Sequence changes in a three-helix minibinder against an HTH araC/xylS-type domain-containing protein

The target is an HTH araC/xylS-type domain-containing protein from Sphingobacterium cellulitidis.

Target sequence: MKNISPNTKQEIVEKIQAWKKKKSYLRSDYSLNAFCGEIGYNYKYLSFIINQEFNCDFPTFINNLRFLNMIEIVDALEENQFYKLEAVAKASGFSTYAKFAHFIRTNMGLSPKDYFLIRKKTKFLISLGSLP

Starting binder sequence: SRNLTPEEKKEQKELAERIKQVVLGYIYEFAKIAGKELSKENKEEIFELAKEYGKINAEVETELDFLSDEEIEEKEDRMSEILEKALNMIENL

The two are predicted to dock like this:
Amino acid sequence: MKNISPNTKQEIVEKIQAWKKKKSYLRSDYSLNAFCGEIGYNYKYLSFIINQEFNCDFPTFINNLRFLNMIEIVDALEENQFYKLEAVAKASGFSTYAKFAHFIRTNMGLSPKDYFLIRKKTKFLISLGSLP
Amino acid sequence: SRNLTPEEKKEQKELAERIKQVVLGYIYEFAKIAGKELSKENKEEIFELAKEYGKINAEVETELDFLSDEEIEEKEDRMSEILEKALNMIENL
Repeated sequence: MKNISPNTKQEIVEKIQAWKKKKSYLRSDYSLNAFCGEIGYNYKYLSFIINQEFNCDFPTFINNLRFLNMIEIVDALEENQFYKLEAVAKASGFSTYAKFAHFIRTNMGLSPKDYFLIRKKTKFLISLGSLP
Repeated sequence: SRNLTPEEKKEQKELAERIKQVVLGYIYEFAKIAGKELSKENKEEIFELAKEYGKINAEVETELDFLSDEEIEEKEDRMSEILEKALNMIENL
């Protein structure tokens, strides 16, 4: 699929952006077939575009979106508000905590607890640098 | 006892090295954002901490089927202690 026209590519990218707003990927059983049905293109077109535009395969593409949803949830919490990463991961579409932990270890090199610890400390430091 | 083949041991060591490099990146970025300069001695200590972190993390990932939930928790607690030690050292510069 090396010669997708620029118009077709643009149409697919726009449909993907609209599809992201539905957050269908929060369902843990969300499949490539469901994705193809929602976008309206076959898996060869969509797999090629995802690889070309996002440099990943479909499972990684979905898990990246699920991860960003976790970040959104945690960022919306009040400072010092209690939360459990397992519950946030489940709400974001990871079927088990183990799958989420594997994703973080593989992509970030940290345990889930340590990833969010260093993120919180770094985010705090950045906020101090923006104060007058 | 671990029953890793030589090939599996090689893969575990390679994973530990990749994790070490990623963890070093996080610690150096933290130091940069905190506005801290790292001496040669600081970098050597951070390197050894990241190396230990990478080793433990690779053990958890590759030996998951052999480890109890309690053993995994102990290893992750040790990893958190290592990371906190590096970050606290930087904060105190």

The structures described here are computed models, and the direction of every change in binding is likewise a computational prediction that no measurement has confirmed.

Step 1 makes the substitution L83F in helix 3 of the binder. In the starting design, L83 rests against the target's D114. Once the L83F variant is considered, binding of the binder to the target is expected to increase relative to the running best, and F83 is carried forward. The new ring reaches the target's L110 and I118 as well as D114. A larger hydrophobic side chain covering more nonpolar surface is the likely reason. Nearby, binder residue E61 gains a salt bridge with the target's R105, while D77 loses one with K113.

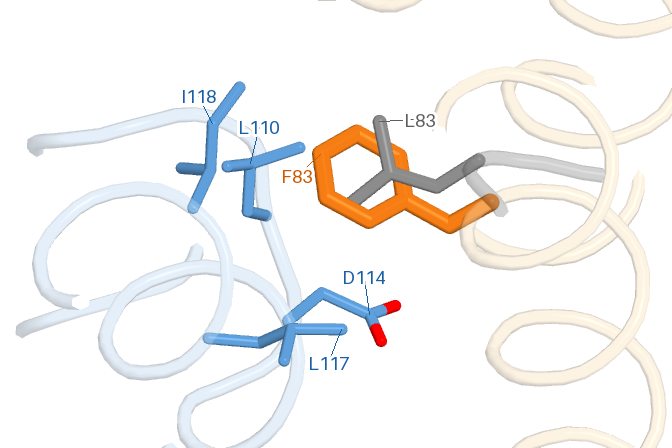
Close-up of L83F, with the old side chain in gray, the new one in orange and the target's L110, D114, L117 and I118 in blue. Dashes in these pictures mark polar contacts in a single prediction; the discussion ignores those that don't recur across predictions.

Step 2 combines two substitutions, E61D in helix 2 and F83Q in helix 3. In the running best, E61 forms a salt bridge with the target's R105, and F83 covers L110, D114 and I118. The predicted effect of E61D with F83Q on binding to the target is strongly unfavorable, and the running best stands. D61 keeps the salt bridge and adds an H-bond to H102. Q83 makes an H-bond to the backbone of D114 but no longer covers L110 or I118. That lost hydrophobic contact may account for the drop, though the pair was not separated.

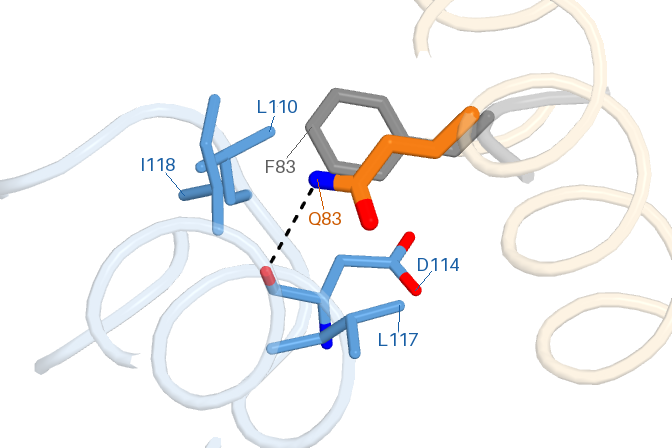
Close-up of F83Q, with the target's L110, D114, L117 and I118.

Step 3 makes the substitution D69E, near the start of helix 3. D69 has no lasting contact with the target. The affinity conferred by D69E is predicted to equal that of the running best, which is kept. E69 also stays clear of the target. The substitution keeps the negative charge and adds only a little length, so a level result is unsurprising away from the interface.

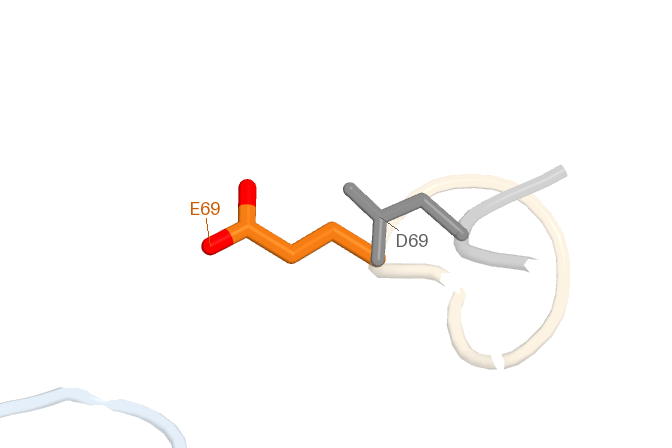
Close-up of D69E, where no target residue is close enough to be drawn.

Step 4 makes the substitution V22I in helix 1, where V22 lightly grazes the target's M108 and G109. With V22I in place, binding is expected to stay level with the running best, which is retained. I22 grazes the same two residues. The extra carbon appears to find no new surface to cover.

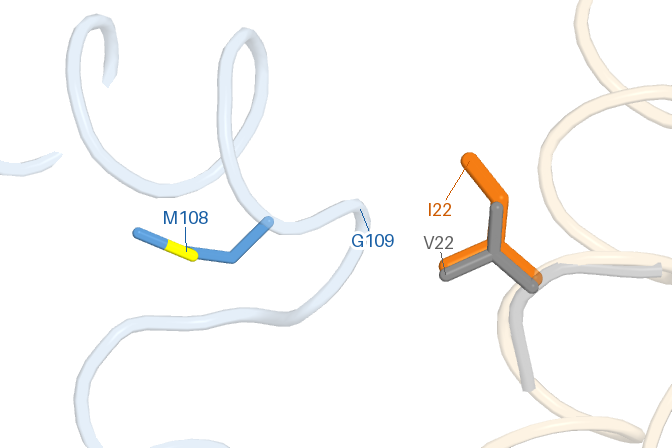
Close-up of V22I, with the target's M108 and G109.

Step 5 makes the substitution N57S in helix 2. N57 lies against the target's R105 and makes an H-bond to the backbone of G109. The predicted effect of N57S on binding to the target is neutral, and N57 remains in the running best. The shorter S57 only brushes R105, and the H-bond to G109 is gone. The likely reading is that this H-bond contributes little net binding in the model.

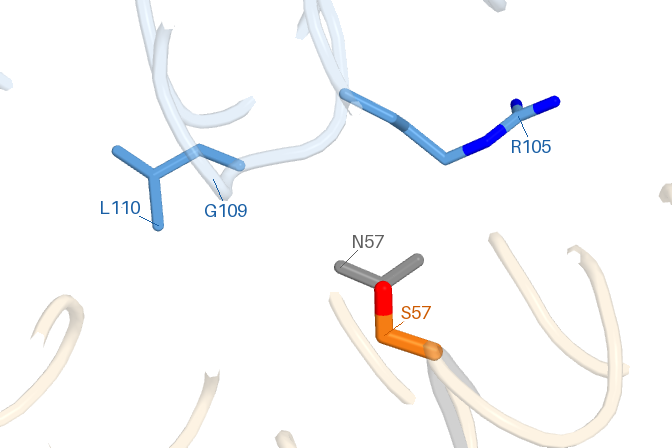
Close-up of N57S, with the target's R105, G109 and L110.

Step 6 makes the substitution Y53W, also in helix 2. Y53 lies against the target's L110 and D114, with H-bonds to D114 and to the backbone of S111. The affinity conferred by Y53W is predicted to equal that of the running best, so Y53 stays. W53 still covers L110 and still H-bonds to D114, but it gives up the bond to S111. Retaining a large aromatic group with one polar contact probably offsets that loss. Elsewhere, the binder's D77 regains a salt bridge with K113.

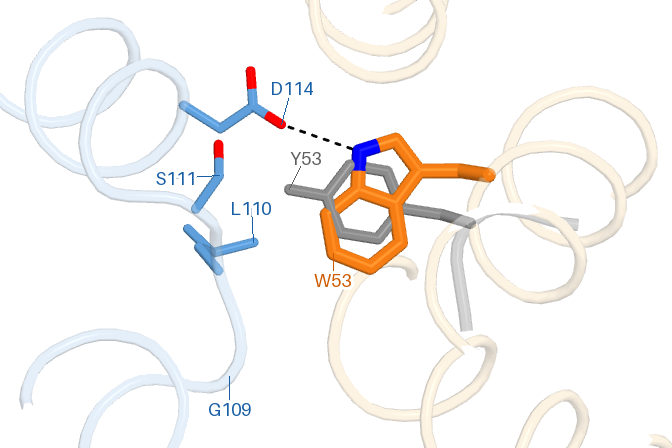
Close-up of Y53W, with the target's G109, L110, S111 and D114.

Step 7 makes the substitution L87F in helix 3. L87 sits against the target's L117, I118 and K121. Once the L87F variant is considered, binding is expected to decrease sharply relative to the running best, and L87 is retained. F87 keeps its contacts with I118 and K121 but loses L117. The bulkier, flatter ring may suit this spot less well than leucine, although the loss of one contact does not by itself explain so large a drop.

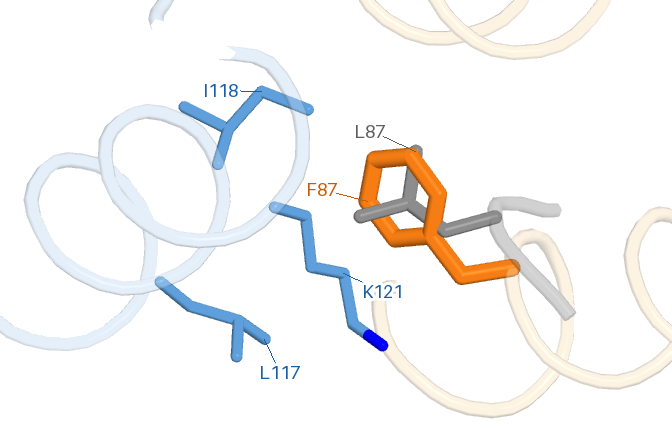
Close-up of L87F, with the target's L117, I118 and K121.

Step 8 returns to position 83 with the substitution F83Y. F83 covers the target's L110, D114 and I118. The predicted effect of F83Y on binding to the target is strongly unfavorable, and F83 stays. Y83 touches the same three residues, so the contacts do not show the cause. Tyrosine differs from phenylalanine by a single hydroxyl, and a plausible inference is that this polar group is costly in a largely hydrophobic setting.

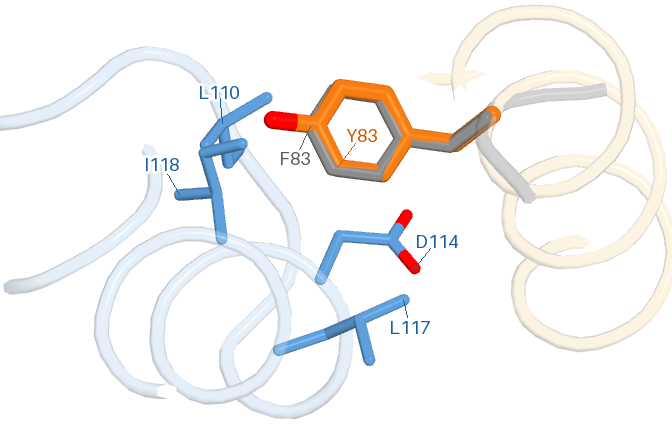
Close-up of F83Y, with the target's L110, D114, L117 and I118.

Step 9 combines two substitutions in helix 2, N57L and V60I. N57 contacts the target's R105 and the backbone of G109, while V60 rests against R105. The affinity conferred by N57L with V60I is predicted to exceed that of the running best, and both are carried forward. L57 now covers R105, G109 and L110, and I60 keeps its place against R105. Added hydrophobic contact is the likely reason, but the two changes arrive together and neither can be credited alone.

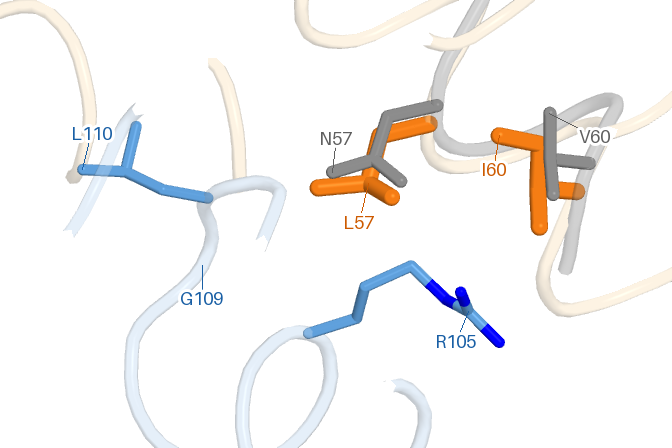
Close-up of N57L and V60I, with the target's R105, G109 and L110.

Step 10 makes the substitution V22A in helix 1. V22 again only grazes the target's M108 and G109. With V22A in place, binding is expected to stay level with the running best, which is unchanged. A22 is too short to keep even that slight contact. As with V22I, side-chain size seems to matter little here.

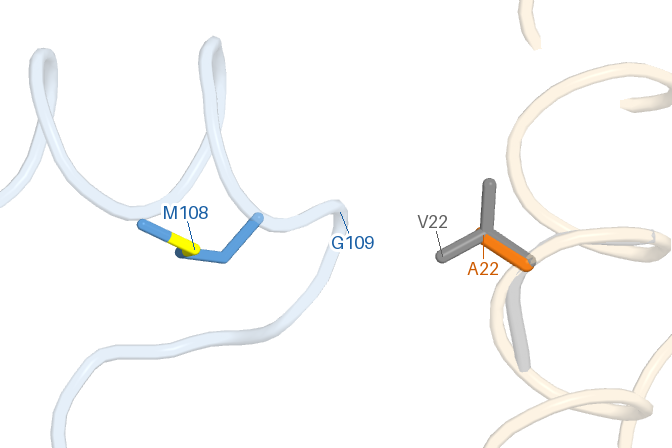
Close-up of V22A, with the target's M108 and G109.

Step 11 makes the substitution E84D in helix 3, where E84 lies against the target's L117. The predicted effect of E84D on binding to the target is neutral, and E84 remains. D84 loses the contact with L117 and places its negative charge near that of the target's D114. Neither feature looks helpful, yet the prediction does not move, which suggests that E84 contributes little.

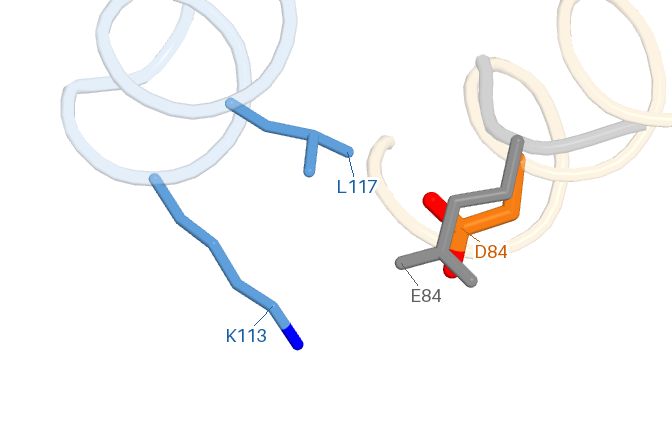
Close-up of E84D, with the target's K113 and L117.

Step 12 combines I19V and V23Q in helix 1. I19 lightly touches the target's G109, and V23 lightly touches G109 and L110. The affinity conferred by the pair is predicted to equal that of the running best, which is kept. V19 behaves as I19 did, while Q23 makes an H-bond to the backbone of G109. Elsewhere, the binder's E61 loses an H-bond to T106 and L87 loses contact with I118, so the new bond may simply be offset.

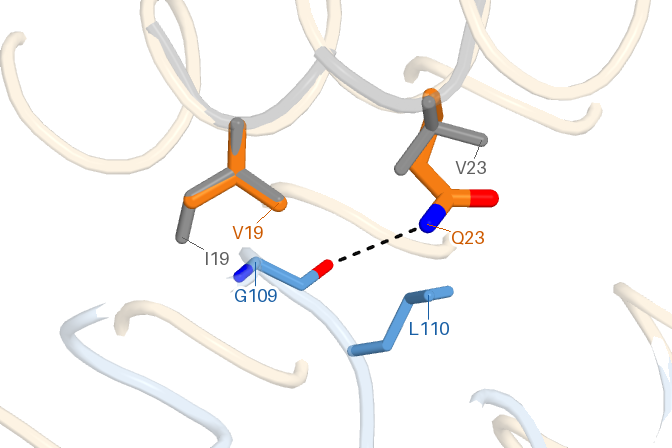
Close-up of V23Q and I19V, with the target's G109 and L110.

Step 13 combines E61Y in helix 2 with E84W in helix 3. E61 has H-bonds to the target's H102 and T106 and a salt bridge with R105, while E84 lies against L117. With both substitutions in place, binding is expected to stay level with the running best, so neither is adopted. Y61 rests against H102 and T106 but gives up the salt bridge, and W84 still covers L117. Aromatic contact may compensate for the lost charge pairing, though the pair cannot be split.

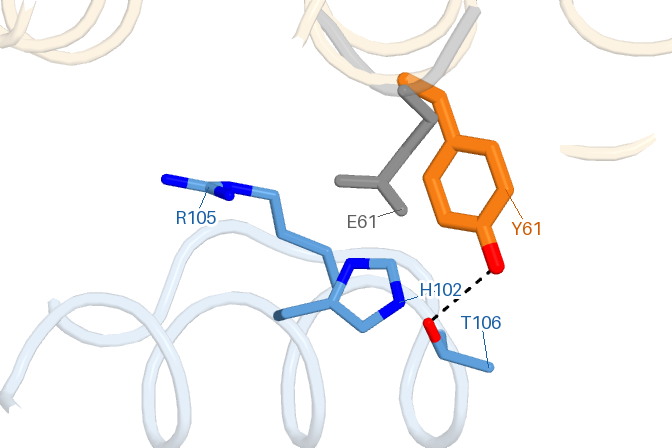
Close-up of E61Y, with the target's H102, R105 and T106.

Step 14 combines F83H and E91Q, both in helix 3. F83 covers the target's L110, D114 and I118, and E91 forms a salt bridge with K121. The predicted effect of the pair on binding to the target is strongly unfavorable, and the running best stands. The model no longer places the binder reliably, so no new contacts can be described. One substitution swaps a hydrophobic ring for a more polar one and the other removes a negative charge; either could contribute.

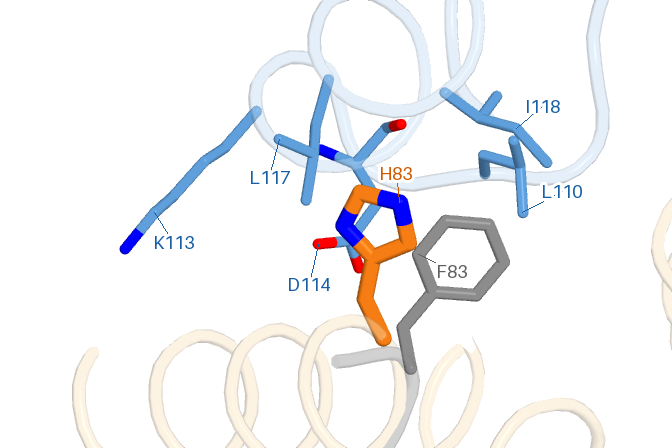
Close-up of F83H, laid onto the earlier design's pose, with the target's L110, K113, D114, L117 and I118.

Step 15 makes the substitution E76S in helix 3. E76 forms a salt bridge with the target's R105 and lies against S111. The affinity conferred by E76S is predicted to equal that of the running best, and E76 is kept. S76 reaches nothing on the target. R105 still has the binder's E61 as a charge partner in the running best, which may explain why losing E76 costs so little.

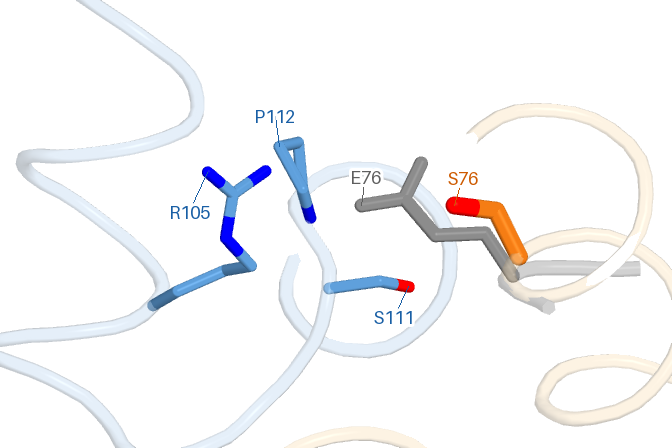
Close-up of E76S, with the target's R105, S111 and P112.

Step 16 makes the substitution Y26E in helix 1. Y26 lies against the target's M108 and L110 and makes an H-bond to the backbone of M108. Once the Y26E variant is considered, binding is expected to stay level with the running best, which keeps Y26. E26 only skims L110 and I118. Exchanging an aromatic side chain for a charged one would ordinarily look costly, and the contacts do not explain why it is not.

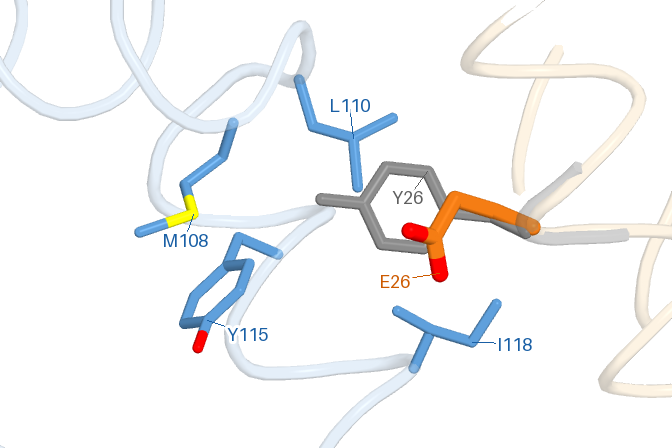
Close-up of Y26E, with the target's M108, L110, Y115 and I118.

Step 17 makes the substitution L57E in helix 2. L57 covers the target's R105, G109 and L110. The predicted effect of L57E on binding to the target is neutral, and L57 stays. E57 retains only R105. Its negative charge beside that positive residue may make up for the lost hydrophobic contact.

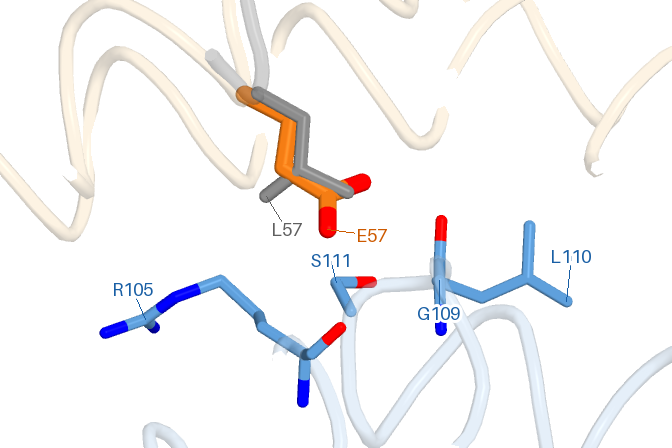
Close-up of L57E, with the target's R105, G109, L110 and S111.

Step 18 makes the substitution I33T in helix 1, where I33 rests against the target's L125. The affinity conferred by I33T is predicted to equal that of the running best, and I33 remains. T33 still touches L125. The contact survives the change to a smaller, more polar side chain, which probably explains the level result.

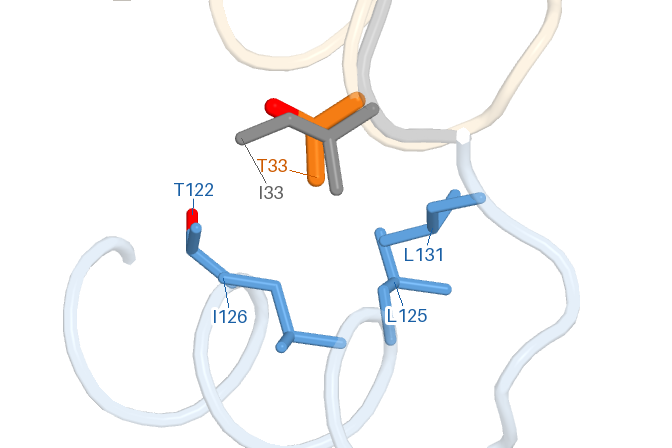
Close-up of I33T, with the target's T122, L125, I126 and L131.

Step 19 makes the substitution S80Q in helix 3. S80 lies against the target's K113 and makes an H-bond to D114. With S80Q in place, binding is expected to stay level with the running best, which is retained. Q80 only skims K113 and D114. The longer side chain gains nothing from its reach, and the lost H-bond seems to matter little.

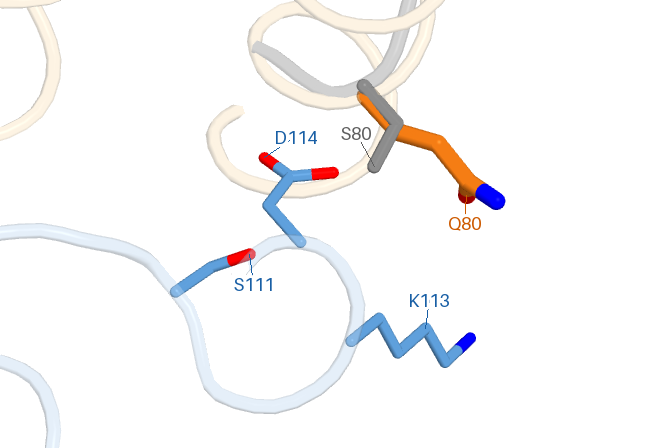
Close-up of S80Q, with the target's S111, K113 and D114.

The best design overall is therefore the one from step 9, which carries L83F, N57L and V60I. It is predicted to bind far better than the starting design, and its modelled interface is confident.

Final binder sequence: SRNLTPEEKKEQKELAERIKQVVLGYIYEFAKIAGKELSKENKEEIFELAKEYGKILAEIETELDFLSDEEIEEKEDRMSEIFEKALNMIENL

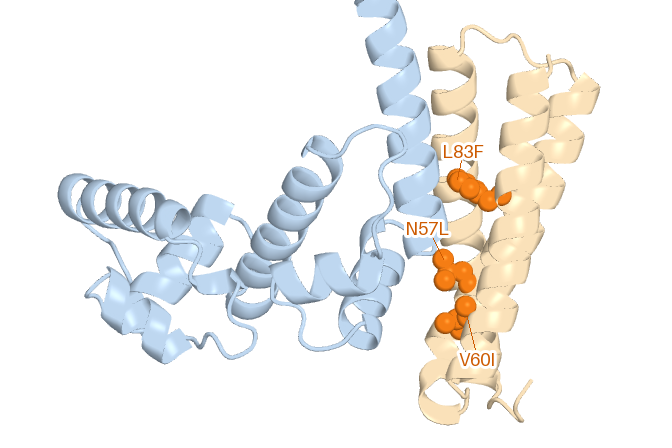
The whole final complex, with the target in pale blue, the binder in pale orange and the side chains that differ from the start as orange spheres.

Taken together, the predictions favor a hydrophobic core contact from helix 3 of the binder. Position 83, facing the target's L110, D114 and I118, is the most sensitive: phenylalanine is preferred over leucine, and tyrosine is strongly disfavored. Glutamine and histidine also accompany large predicted losses, though each was tried alongside a second change. Position 87, against I118 and K121, favors leucine over phenylalanine, so a larger ring is not a general remedy.

In helix 2, leucine at 57 with isoleucine at 60 is favored as a pair around R105, G109 and L110. Position 57 is nonetheless tolerant, since N57S and L57E each leave the prediction level in their own backgrounds. Position 53 accepts either tyrosine or tryptophan.

The target's R105 and K121 offer partners for acidic side chains, as E61, E76 and E91 show in the final model. No single salt bridge is shown to be essential, however: removing E76 changes nothing, and E91 was altered only together with F83. Positions 22, 26, 33, 69 and 80 tolerate the individual changes tried, as does 84 for E84D. What the predictions advise against most clearly is adding polarity at 83 or an aromatic ring at 87.